A binder for this site on the Amphi-Trp domain-containing protein from Haloplanus faces a mixed chemical problem. A helix and nearby strands present nonpolar side chains among charged ones, so covering the greasy surface risks stripping water from polar groups that then need new partners. The binder here is a 124-residue nanobody (VHH). All structures and binding outcomes below are computed, not measured.

Target sequence: MPESPTPDDDRTTISDEDFAEEYHVSAAEAGKFLTAVGERLQAGDDVTLSGDDWELDFAYREPVELEVEHVGGADPELEIELELSAAGDSDSTPNIG

Starting nanobody: QVQLQESGGGLVQPGGSLRLSCAASGFTFSSYSMSWVRQAPGEGREWVSGISATSAVIDYADSVKGRFTIARDNVKNTLYLLMDSLKSDDTAVYYCAKQDAIPPNFNSLNSQSWGQGTQVTVSS

Modelled complex:
Amino acid sequence: MPESPTPDDDRTTISDEDFAEEYHVSAAEAGKFLTAVGERLQAGDDVTLSGDDWELDFAYREPVELEVEHVGGADPELEIELELSAAGDSDSTPNIG
Amino acid sequence: QVQLQESGGGLVQPGGSLRLSCAASGFTFSSYSMSWVRQAPGEGREWVSGISATSAVIDYADSVKGRFTIARDNVKNTLYLLMDSLKSDDTAVYYCAKQDAIPPNFNSLNSQSWGQGTQVTVSS
């Protein structure tokens, strides 16, 4: 059967290397992203993420770490952090994000 | 293996309606966001609408907002697009797409598996 879609370009699959990507998005777009991630977590599926030129498929083990941190003062901040550890005894030390 | 089969296309007059269906198999349909993407002759692909796995997020391109309705049936493993008030500019091949990887933008065309498409032609 002929292929329907043409591959977008030369995507890099992230597997063994440190990787970090930062996005500046509206709260609404962040909400859509987090909803999709949350739906995969509730289903117990691997988390597969992508950007313009990369893709990352991550199989993780339970339990996951969920952190909420509020920094008060003159310029308060709220951080919400989810950490997934690789299945099979991989180091759980978080990278950026 | 992932299979997506679109149906329901056809020839319709302006102002008419069509309902597209996409039968999905080979994967756990209820775990993935799905979308409709269209391609008019001689043009690139255009994201039309998307729906998250549980329907908690639904969104539309501005060009179809208010006229098209996306829905999914996770029991029947079927994705739908109800198209009302069709215009000649809606003429295209419509593809059902499974989001293989979660992108930062909900309307991304990257990392998707596609069906073979169904032709929609709007002409008088």
């Amino acid at each position: 059967m002929p292929e329907s879609p043409t591959p977008d370009d030369d995507r890099t699959t992230i597997s063994d290397e440190d990787f970090a990507e930062e996005y500046h998005v509206s709260a609404a777009e962040a909400g859509k992203f987090l909803t999709a991630v949350g739906e995969r977590l509730q289903a117990g599926d691997d988390v597969t993420l992508s950007g313009d030129d990369w893709e990352l498929d991550f199989a993780y083990r339970e339990p996951v770490e969920l952190e909420v941190e509020h920094v008060g003062g003159a310029d308060p901040e709220l951080e919400i952090e989810l950490e997934l550890s690789a299945a099979g005894d991989s180091d759980s030390t978080p990278n950026i994000g | 293996q992932v299979q997506l089969q679109e149906s329901g296309g056809g020839l319709v007059q302006p102002g008419g309606s069509l309902r597209l269906s996409c039968a999905a198999s080979g994967f756990t349909f209820s775990s993935y966001s799905m979308s409709w993407v269209r391609q008019a002759p001689g043009e690139g692909r255009e994201w039309v609408s998307g729906i998250s796995a549980t329907s908690a997020v639904i969104d539309y391109a501005d060009s179809v907002k208010g006229r098209f309705t996306i829905a999914r049936d996770n029991v029947k493993n079927t994705l739908y697009l109800l198209m009302d008030s069709l215009k000649s500019d809606d003429t295209a091949v419509y593809y059902c797409a499974k989001q293989d990887a979660i992108p930062p933008n909900f309307n991304s065309l990257n990392s998707q598996s596609w069906g073979q498409g169904t032709q929609v032609t709007v002409s008088s």

Residues are numbered sequentially along each chain, not by an antibody scheme. CDR1, CDR2 and CDR3 are the nanobody's binding loops. Each variant is made from, and compared with, the parent sequence, meaning the best design up to that point.

## Variant 1: A101L

Would you expect A101L, in CDR3, to loosen the binder's hold on the target?

Result: Yes, the predicted hold loosens. The binder's Ala101 rests against the target's strand residues Thr48, Leu49 and Glu55. With leucine, the complex cannot be modelled reliably, so the new contacts are unknown. Leucine may be too bulky for this spot, and alanine stays.

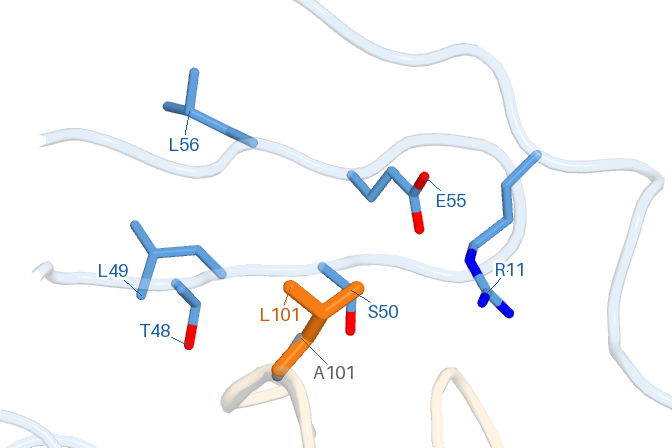
A101L, with the old side chain in gray, the new one in orange and target residues, including Thr48, Leu49 and Glu55, in blue. The close-ups each come from a single predicted structure, whose polar contacts are dashed; the description keeps to bonds found in a majority of the models.

## Variant 2: S52H and T54E

Is the CDR2 pair S52H and T54E affinity-enhancing, affinity-reducing or affinity-neutral?

Result: Affinity-reducing, by prediction. The binder's Ser52 and Thr54 both hydrogen-bond to Glu39 on the target helix, while the variant has no dependable placement. Histidine may crowd Glu39 and glutamate may repel it, but the two effects cannot be separated.

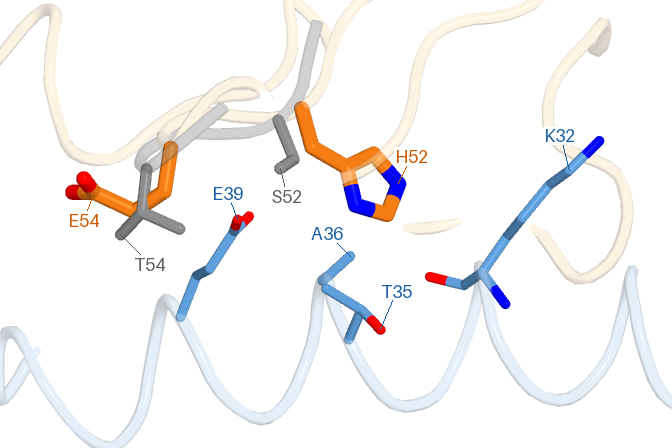
S52H and T54E beside the target's Lys32, Thr35, Ala36 and Glu39.

## Variant 3: D100E and F106R

Can a variant with D100E and F106R, both in CDR3, out-bind the parent sequence?

Result: No, it is predicted to fall short. The binder's Asp100 only grazes the target's Arg40 and Thr48, while Phe106 lies against target Lys32 and makes a backbone hydrogen bond to Glu29. The variant's position is uncertain. Arginine beside Lys32 could be repulsive, though D100E may share the blame.

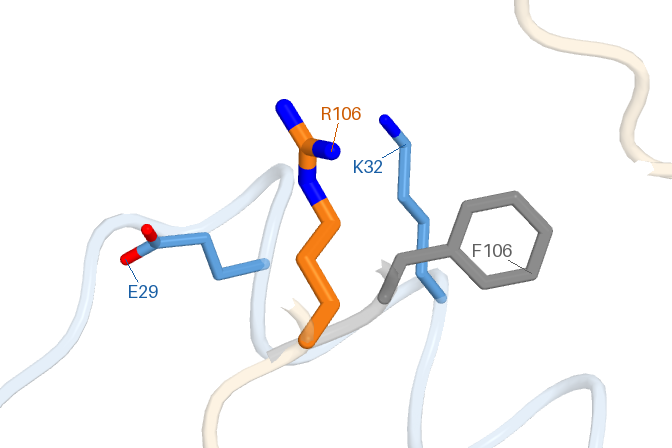
F106R with the target's Glu29 and Lys32.

## Variant 4: S31R and D59N

Should S31R in CDR1, together with D59N in CDR2, loosen the binder's hold?

Result: Yes, the predicted hold is far looser. The binder's Ser31 hydrogen-bonds to target Asp45, and its Asp59 forms a salt bridge with target Lys32. No trustworthy arrangement emerges for the variant. Neutral asparagine cannot keep that salt bridge, a plausible cost, but neither substitution is tested alone.

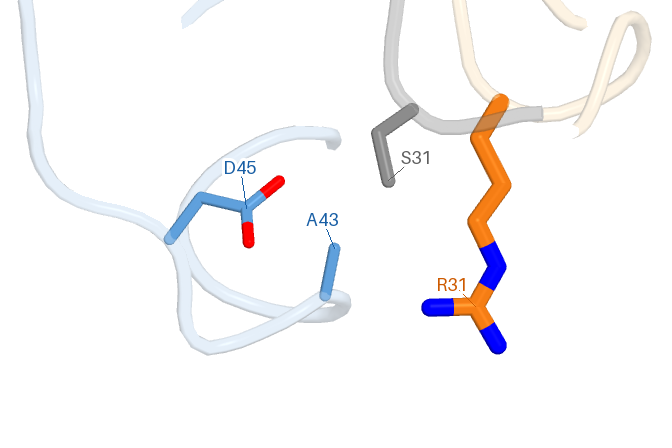
S31R near the target's Ala43 and Asp45.

## Variant 5: S31K and P104I

Categorise S31K in CDR1 with P104I in CDR3: affinity-enhancing, affinity-reducing or affinity-neutral?

Result: Affinity-enhancing, as computed. The binder's Lys31 replaces serine's hydrogen bond to target Asp45 with a salt bridge. Where Pro104 touches the target's Tyr23, Ile104 also reaches Phe33 and forms a backbone-to-backbone hydrogen bond with Ser50, plausibly because it has the amide hydrogen that proline lacks. The binder's Ile102 also gains contact with target Arg40. Either substitution could drive the improvement, and both enter the parent sequence.

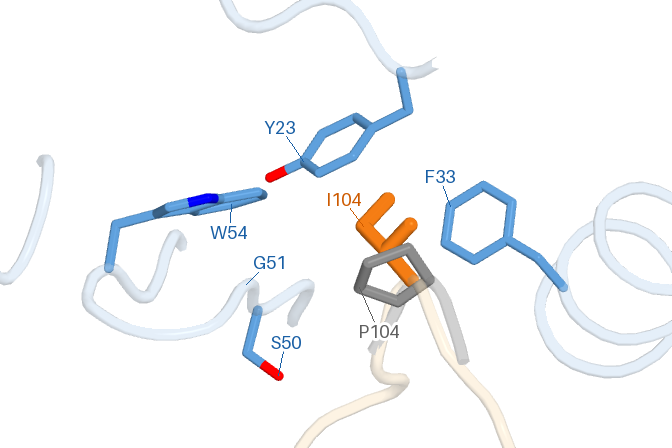
P104I among the target's Tyr23, Phe33, Ser50 and Trp54.

## Variant 6: D59E

Can the D59E variant out-bind the new parent sequence?

Result: No, its predicted binding is weaker. The binder's Glu59 keeps the salt bridge to target Lys32, lies against that lysine and avoids aspartate's closeness to the like-charged target Glu29. However, the binder's Phe106 loses its own contact with Lys32. The longer acid may disturb the local fit, though the contacts do not settle the cause.

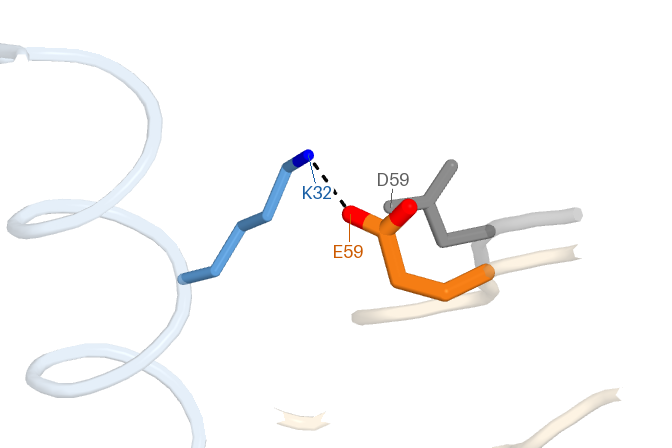
D59E next to the target's Lys32.

## Variant 7: D59I and S111D

Would you expect D59I, combined with S111D in CDR3, to loosen the hold?

Result: Yes, it loosens in the model. The binder's Ile59 touches target Lys32 but cannot pair with its charge. Ser111 hydrogen-bonds to target Glu55, whereas Asp111 bonds to Ser50 and brings a negative charge near Glu55. The binder also shifts, and its Ile102 leaves target Arg40. The missing salt bridge is a reasonable suspect, although it is not isolated here.

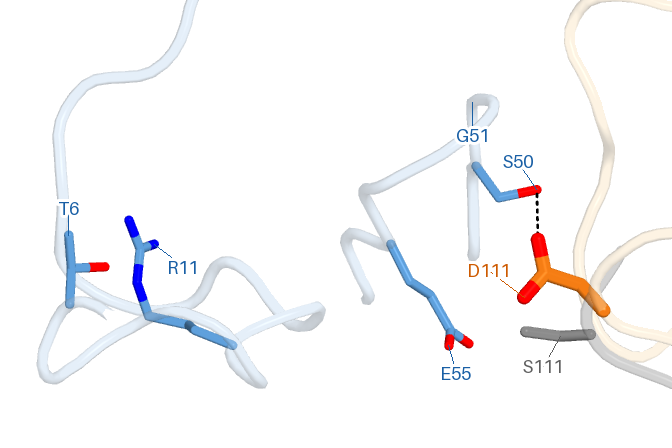
S111D with the target's Arg11, Ser50 and Glu55.

## Variant 8: S111G

Does S111G enhance affinity, reduce it or leave it alone?

Result: Predicted affinity is about the same. Glycine gives up the hydrogen bond from the binder's Ser111 to target Glu55 and only brushes Arg11. That bond seems to be worth little, perhaps because water can replace it. The parent sequence keeps serine.

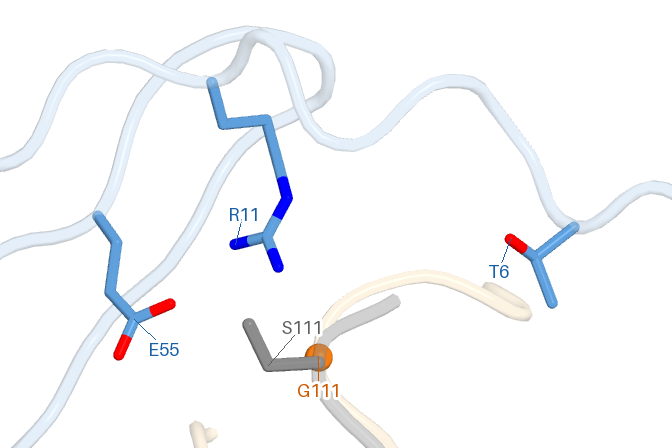
S111G near the target's Thr6, Arg11 and Glu55.

## Variant 9: S33I

Can S33I, in CDR1, make the nanobody out-bind the parent sequence?

Result: Yes, it is predicted to. The binder's Ser33 has no consistent contact with the target, and Ile33 just skims Ala36 on the target helix. Elsewhere, the binder's Asn110 gains a hydrogen bond to the backbone of target Asp52. So light a touch hardly explains the gain, and isoleucine may instead help position CDR3. S33I is carried forward.

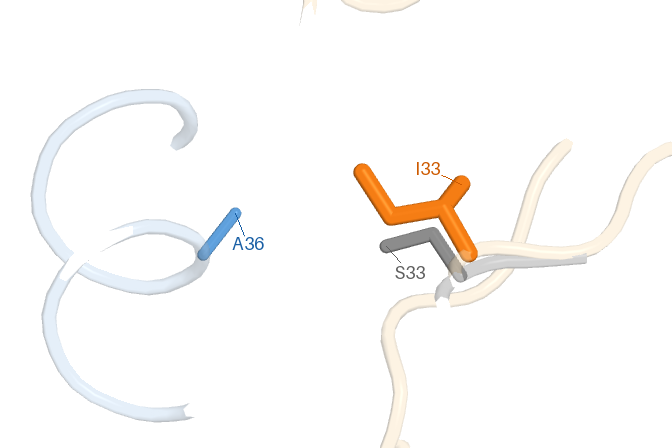
S33I beside the target's Ala36.

## Variant 10: S111N

Is S111N likely to loosen the binder's hold?

Result: No, the modelled hold is essentially unchanged. In the current parent sequence, Ser111 hydrogen-bonds to the target's Arg11 and Glu55, and asparagine's amide does likewise. The binder's Ala101 loses contact with Glu55 at no evident net cost. Serine stays.

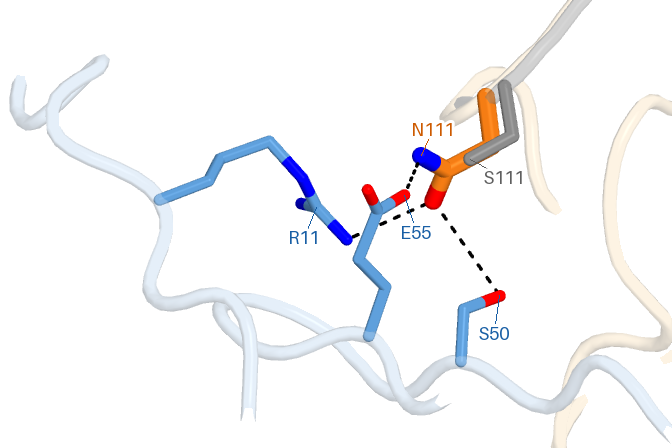
S111N with the target's Arg11, Ser50 and Glu55.

## Variant 11: A101T and I104F

How would you categorise A101T with I104F: affinity-enhancing, affinity-reducing or affinity-neutral?

Result: Affinity-neutral, by prediction. The binder's Thr101 keeps alanine's contacts with target Thr48 and Glu55 but trades Leu49 for Ser50, to which it hydrogen-bonds. Phe104 retains the target's Tyr23 and Phe33 and the Ser50 backbone bond, exchanging isoleucine's contact with Trp54 for Val25.

Elsewhere, binder Ile102 reaches target Leu49 and binder Asn105 bonds to target Asp52, while binder Phe106 leaves target Lys32. Gains and losses may cancel, and neither substitution is kept.

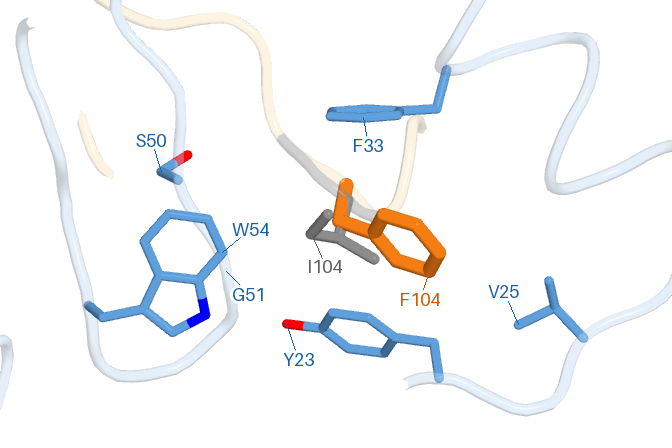
I104F among the target's Tyr23, Val25, Phe33 and Trp54.

## Variant 12: I104S

Can the I104S variant out-bind the parent sequence?

Result: No, it is predicted to fall far short. The binder's Ser104 keeps the backbone bond to target Ser50 and still meets Tyr23, but loses isoleucine's contacts with Phe33 and Trp54. This suggests that the backbone bond is not enough, and that these aromatic rings need a substantial nonpolar partner.

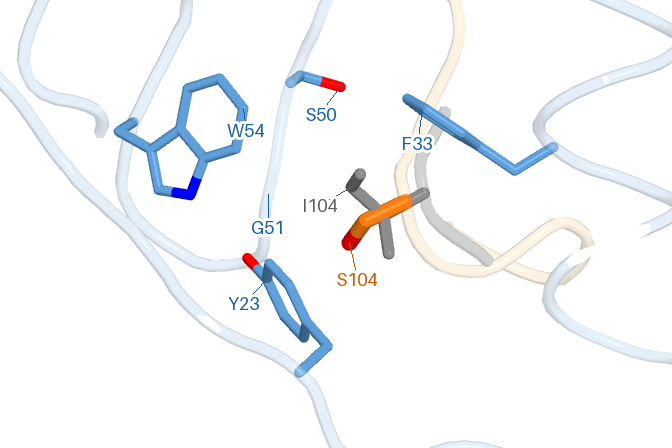
I104S with the target's Tyr23, Phe33, Ser50 and Trp54.

## Variant 13: S111W

Would you expect S111W to loosen the hold on the target?

Result: No, the computed hold stays about level. The binder loses serine's hydrogen bonds to target Arg11 and Glu55, while tryptophan spreads across Arg11, Ser50, Trp54 and Glu55. Covering this largely polar patch may cost as much in displaced water as it returns. The substitution is not adopted.

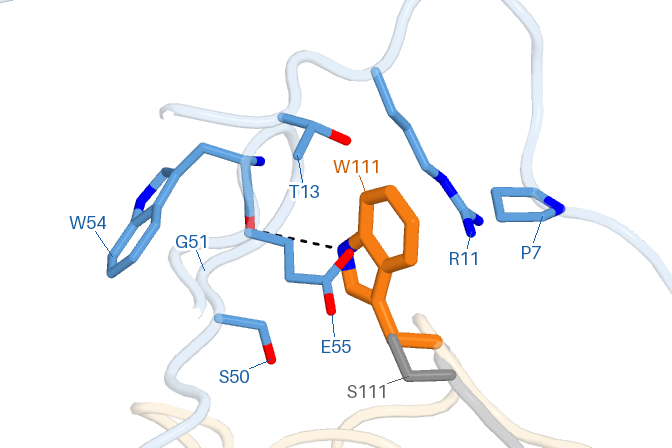
S111W against the target's Arg11, Ser50, Trp54 and Glu55.

## Variant 14: S111F

Is S111F affinity-enhancing, affinity-reducing or affinity-neutral?

Result: Affinity-neutral in the model. The binder's Phe111 lacks serine's hydrogen bonds and scarcely reaches target Pro7, while framework residue Trp114 gains contact with target Pro5. Position 111 appears to contribute little, and it remains serine.

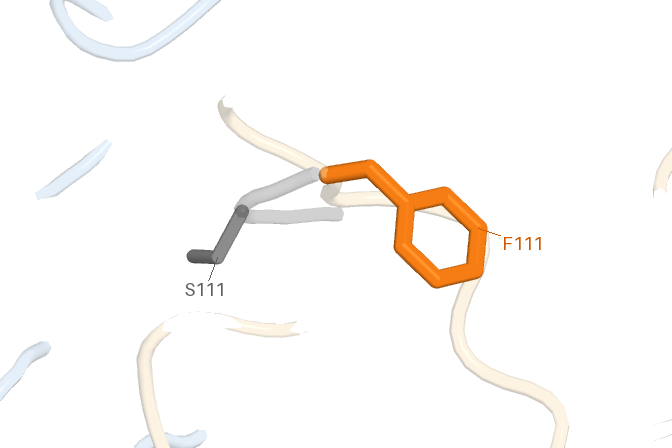
S111F, with the old binder overlaid on the new pose and no target residue close enough to draw.

## Variant 15: A53Y

Can a variant with A53Y, in CDR2, out-bind the parent sequence?

Result: Yes, according to the prediction. The binder's Ala53 contacts only target Glu39. Tyrosine keeps the backbone hydrogen bond there and lies along Ala36, Glu39 and Arg40, so broader coverage of the helix probably explains the gain.

Neighbouring contacts adjust. The binder's Ala56 replaces Thr54 in nestling against Glu39, its Ile102 trades target Arg40 for Leu49, and its Lys31 sits less snugly on target Asp45 while keeping the salt bridge. A53Y joins the parent sequence.

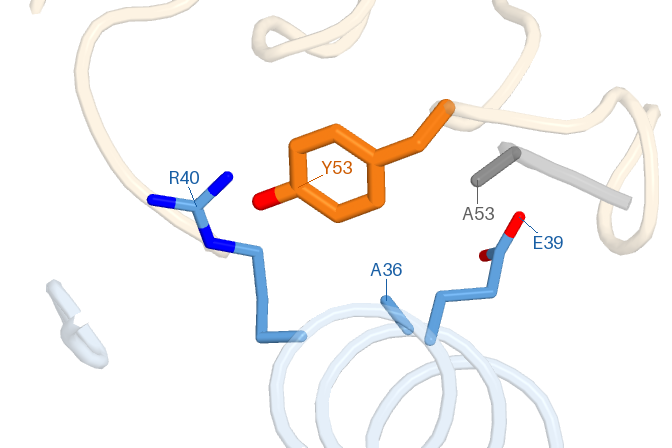
A53Y alongside the target's Ala36, Glu39 and Arg40.

## Variant 16: N105H and S111D

Should the CDR3 pair N105H and S111D loosen the hold?

Result: No, the predicted hold is much the same. The binder's Asn105 grazes target Glu29, and histidine only brushes Val25, Glu29 and Asp52. Asp111 replaces serine's bonds with a salt bridge to target Arg11 and a hydrogen bond to Ser50, but sits near the negative Glu55, so attraction and repulsion may offset each other. Binder Asp59 is no longer close to Glu29, and binder Ala101 loses Glu55. Neither substitution is retained.

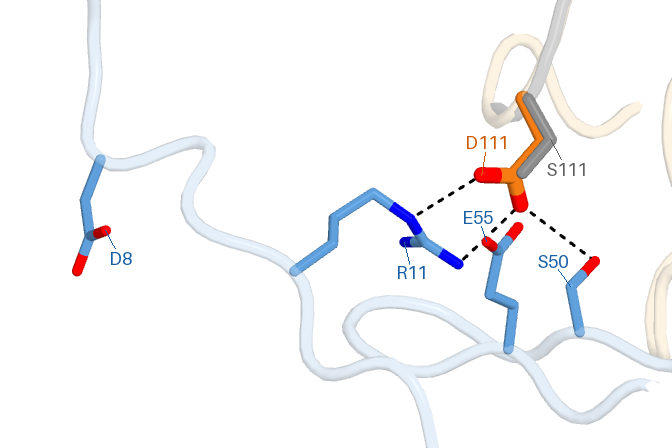
S111D among the target's Asp8, Arg11, Ser50 and Glu55.

## Variant 17: Y53K

Which describes Y53K: affinity-enhancing, affinity-reducing or affinity-neutral?

Result: Affinity-reducing, as modelled. The binder's Lys53 gains a salt bridge to target Asp45 and still touches Glu39, but gives up tyrosine's backbone bond and its contacts with Ala36 and Arg40. Binder Thr54 settles back against Glu39, and binder Ile102 loses target Leu49. An added charge pair apparently cannot replace the ring's fit along the helix, so tyrosine stays.

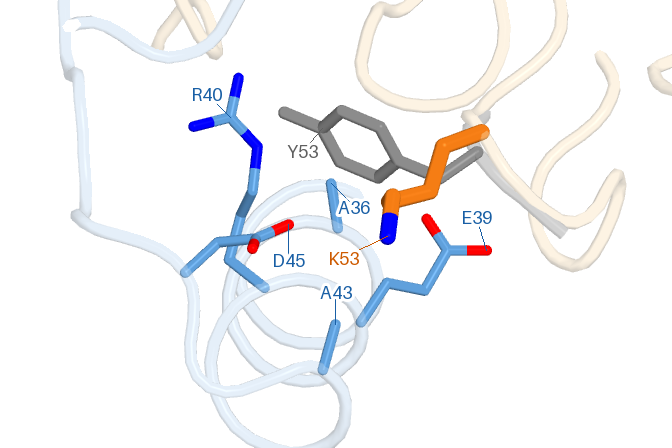
Y53K near the target's Ala36, Glu39, Arg40 and Asp45.

## Variant 18: I104H

Can the I104H variant out-bind the parent sequence?

Result: No, its computed binding falls short. The binder's His104 keeps target Tyr23 and the Ser50 backbone bond, but meets Gly51 and Asp52 in place of Phe33 and Trp54. Its polar ring seems less suited to the aromatic cluster than isoleucine, suggesting that nonpolar character matters as well as size.

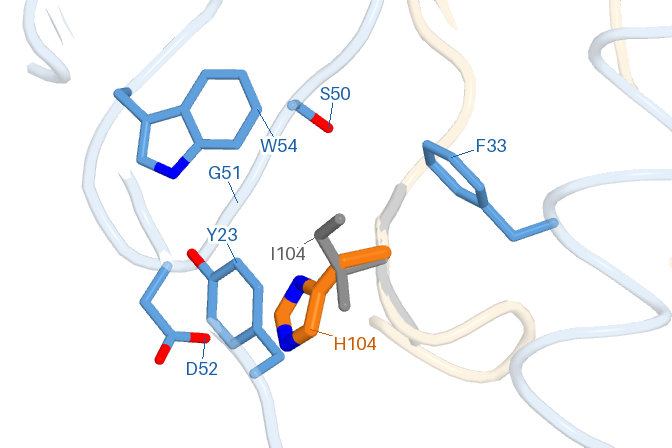
I104H with the target's Tyr23, Phe33, Gly51, Asp52 and Trp54.

## What this target wants

The best design is variant 15, which carries S31K, S33I, A53Y and P104I. It is predicted to bind far better than the starting nanobody, and its interface is modelled with confidence.

Final sequence: QVQLQESGGGLVQPGGSLRLSCAASGFTFSKYIMSWVRQAPGEGREWVSGISYTSAVIDYADSVKGRFTIARDNVKNTLYLLMDSLKSDDTAVYYCAKQDAIPINFNSLNSQSWGQGTQVTVSS

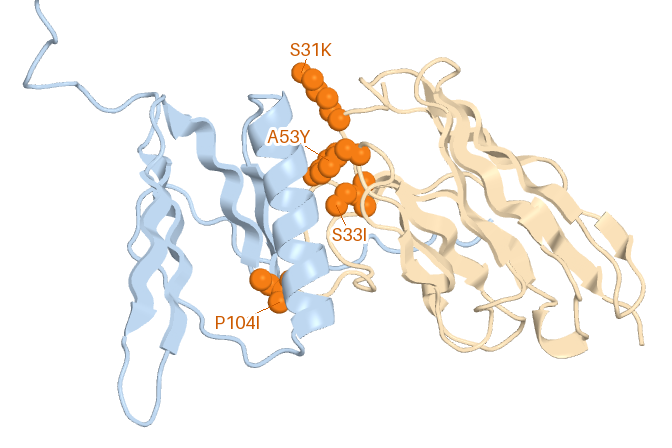
The whole final complex, with the target in pale blue, the binder in pale orange and the side chains that differ from the start as orange spheres.

The predictions favor a CDR3 that pairs its backbone with the target strand at Thr48 and Ser50 while presenting nonpolar side chains. The binder's Ile102, never varied, meets the target's Phe33, Ala36, Val37 and Leu49. Position 104 does best with a sizeable hydrophobic residue, with isoleucine reaching target Tyr23, Phe33 and Trp54. Position 101 suits a small residue such as alanine, although threonine there ties when paired with Phe104.

Along the target helix, the favored binder has Tyr53 for broad contact, Ser52 and Thr54 to hydrogen-bond with target Glu39, and Asp59 to pair with target Lys32. In CDR1, Ile33 helps, perhaps indirectly, and Lys31 complements target Asp45, though its separate contribution is unknown. Binder position 111 accepts anything tried alone, from glycine to tryptophan, without predicted gain.

The predictions argue against serine or histidine at binder position 104, leucine at 101, lysine at 53 and glutamate at 59. With less certainty, because the substitutions come in pairs, they also disfavor removing the charge at 59, placing arginine at 31 or 106, and putting bulky or acidic residues at 52 and 54 beside the target's Glu39.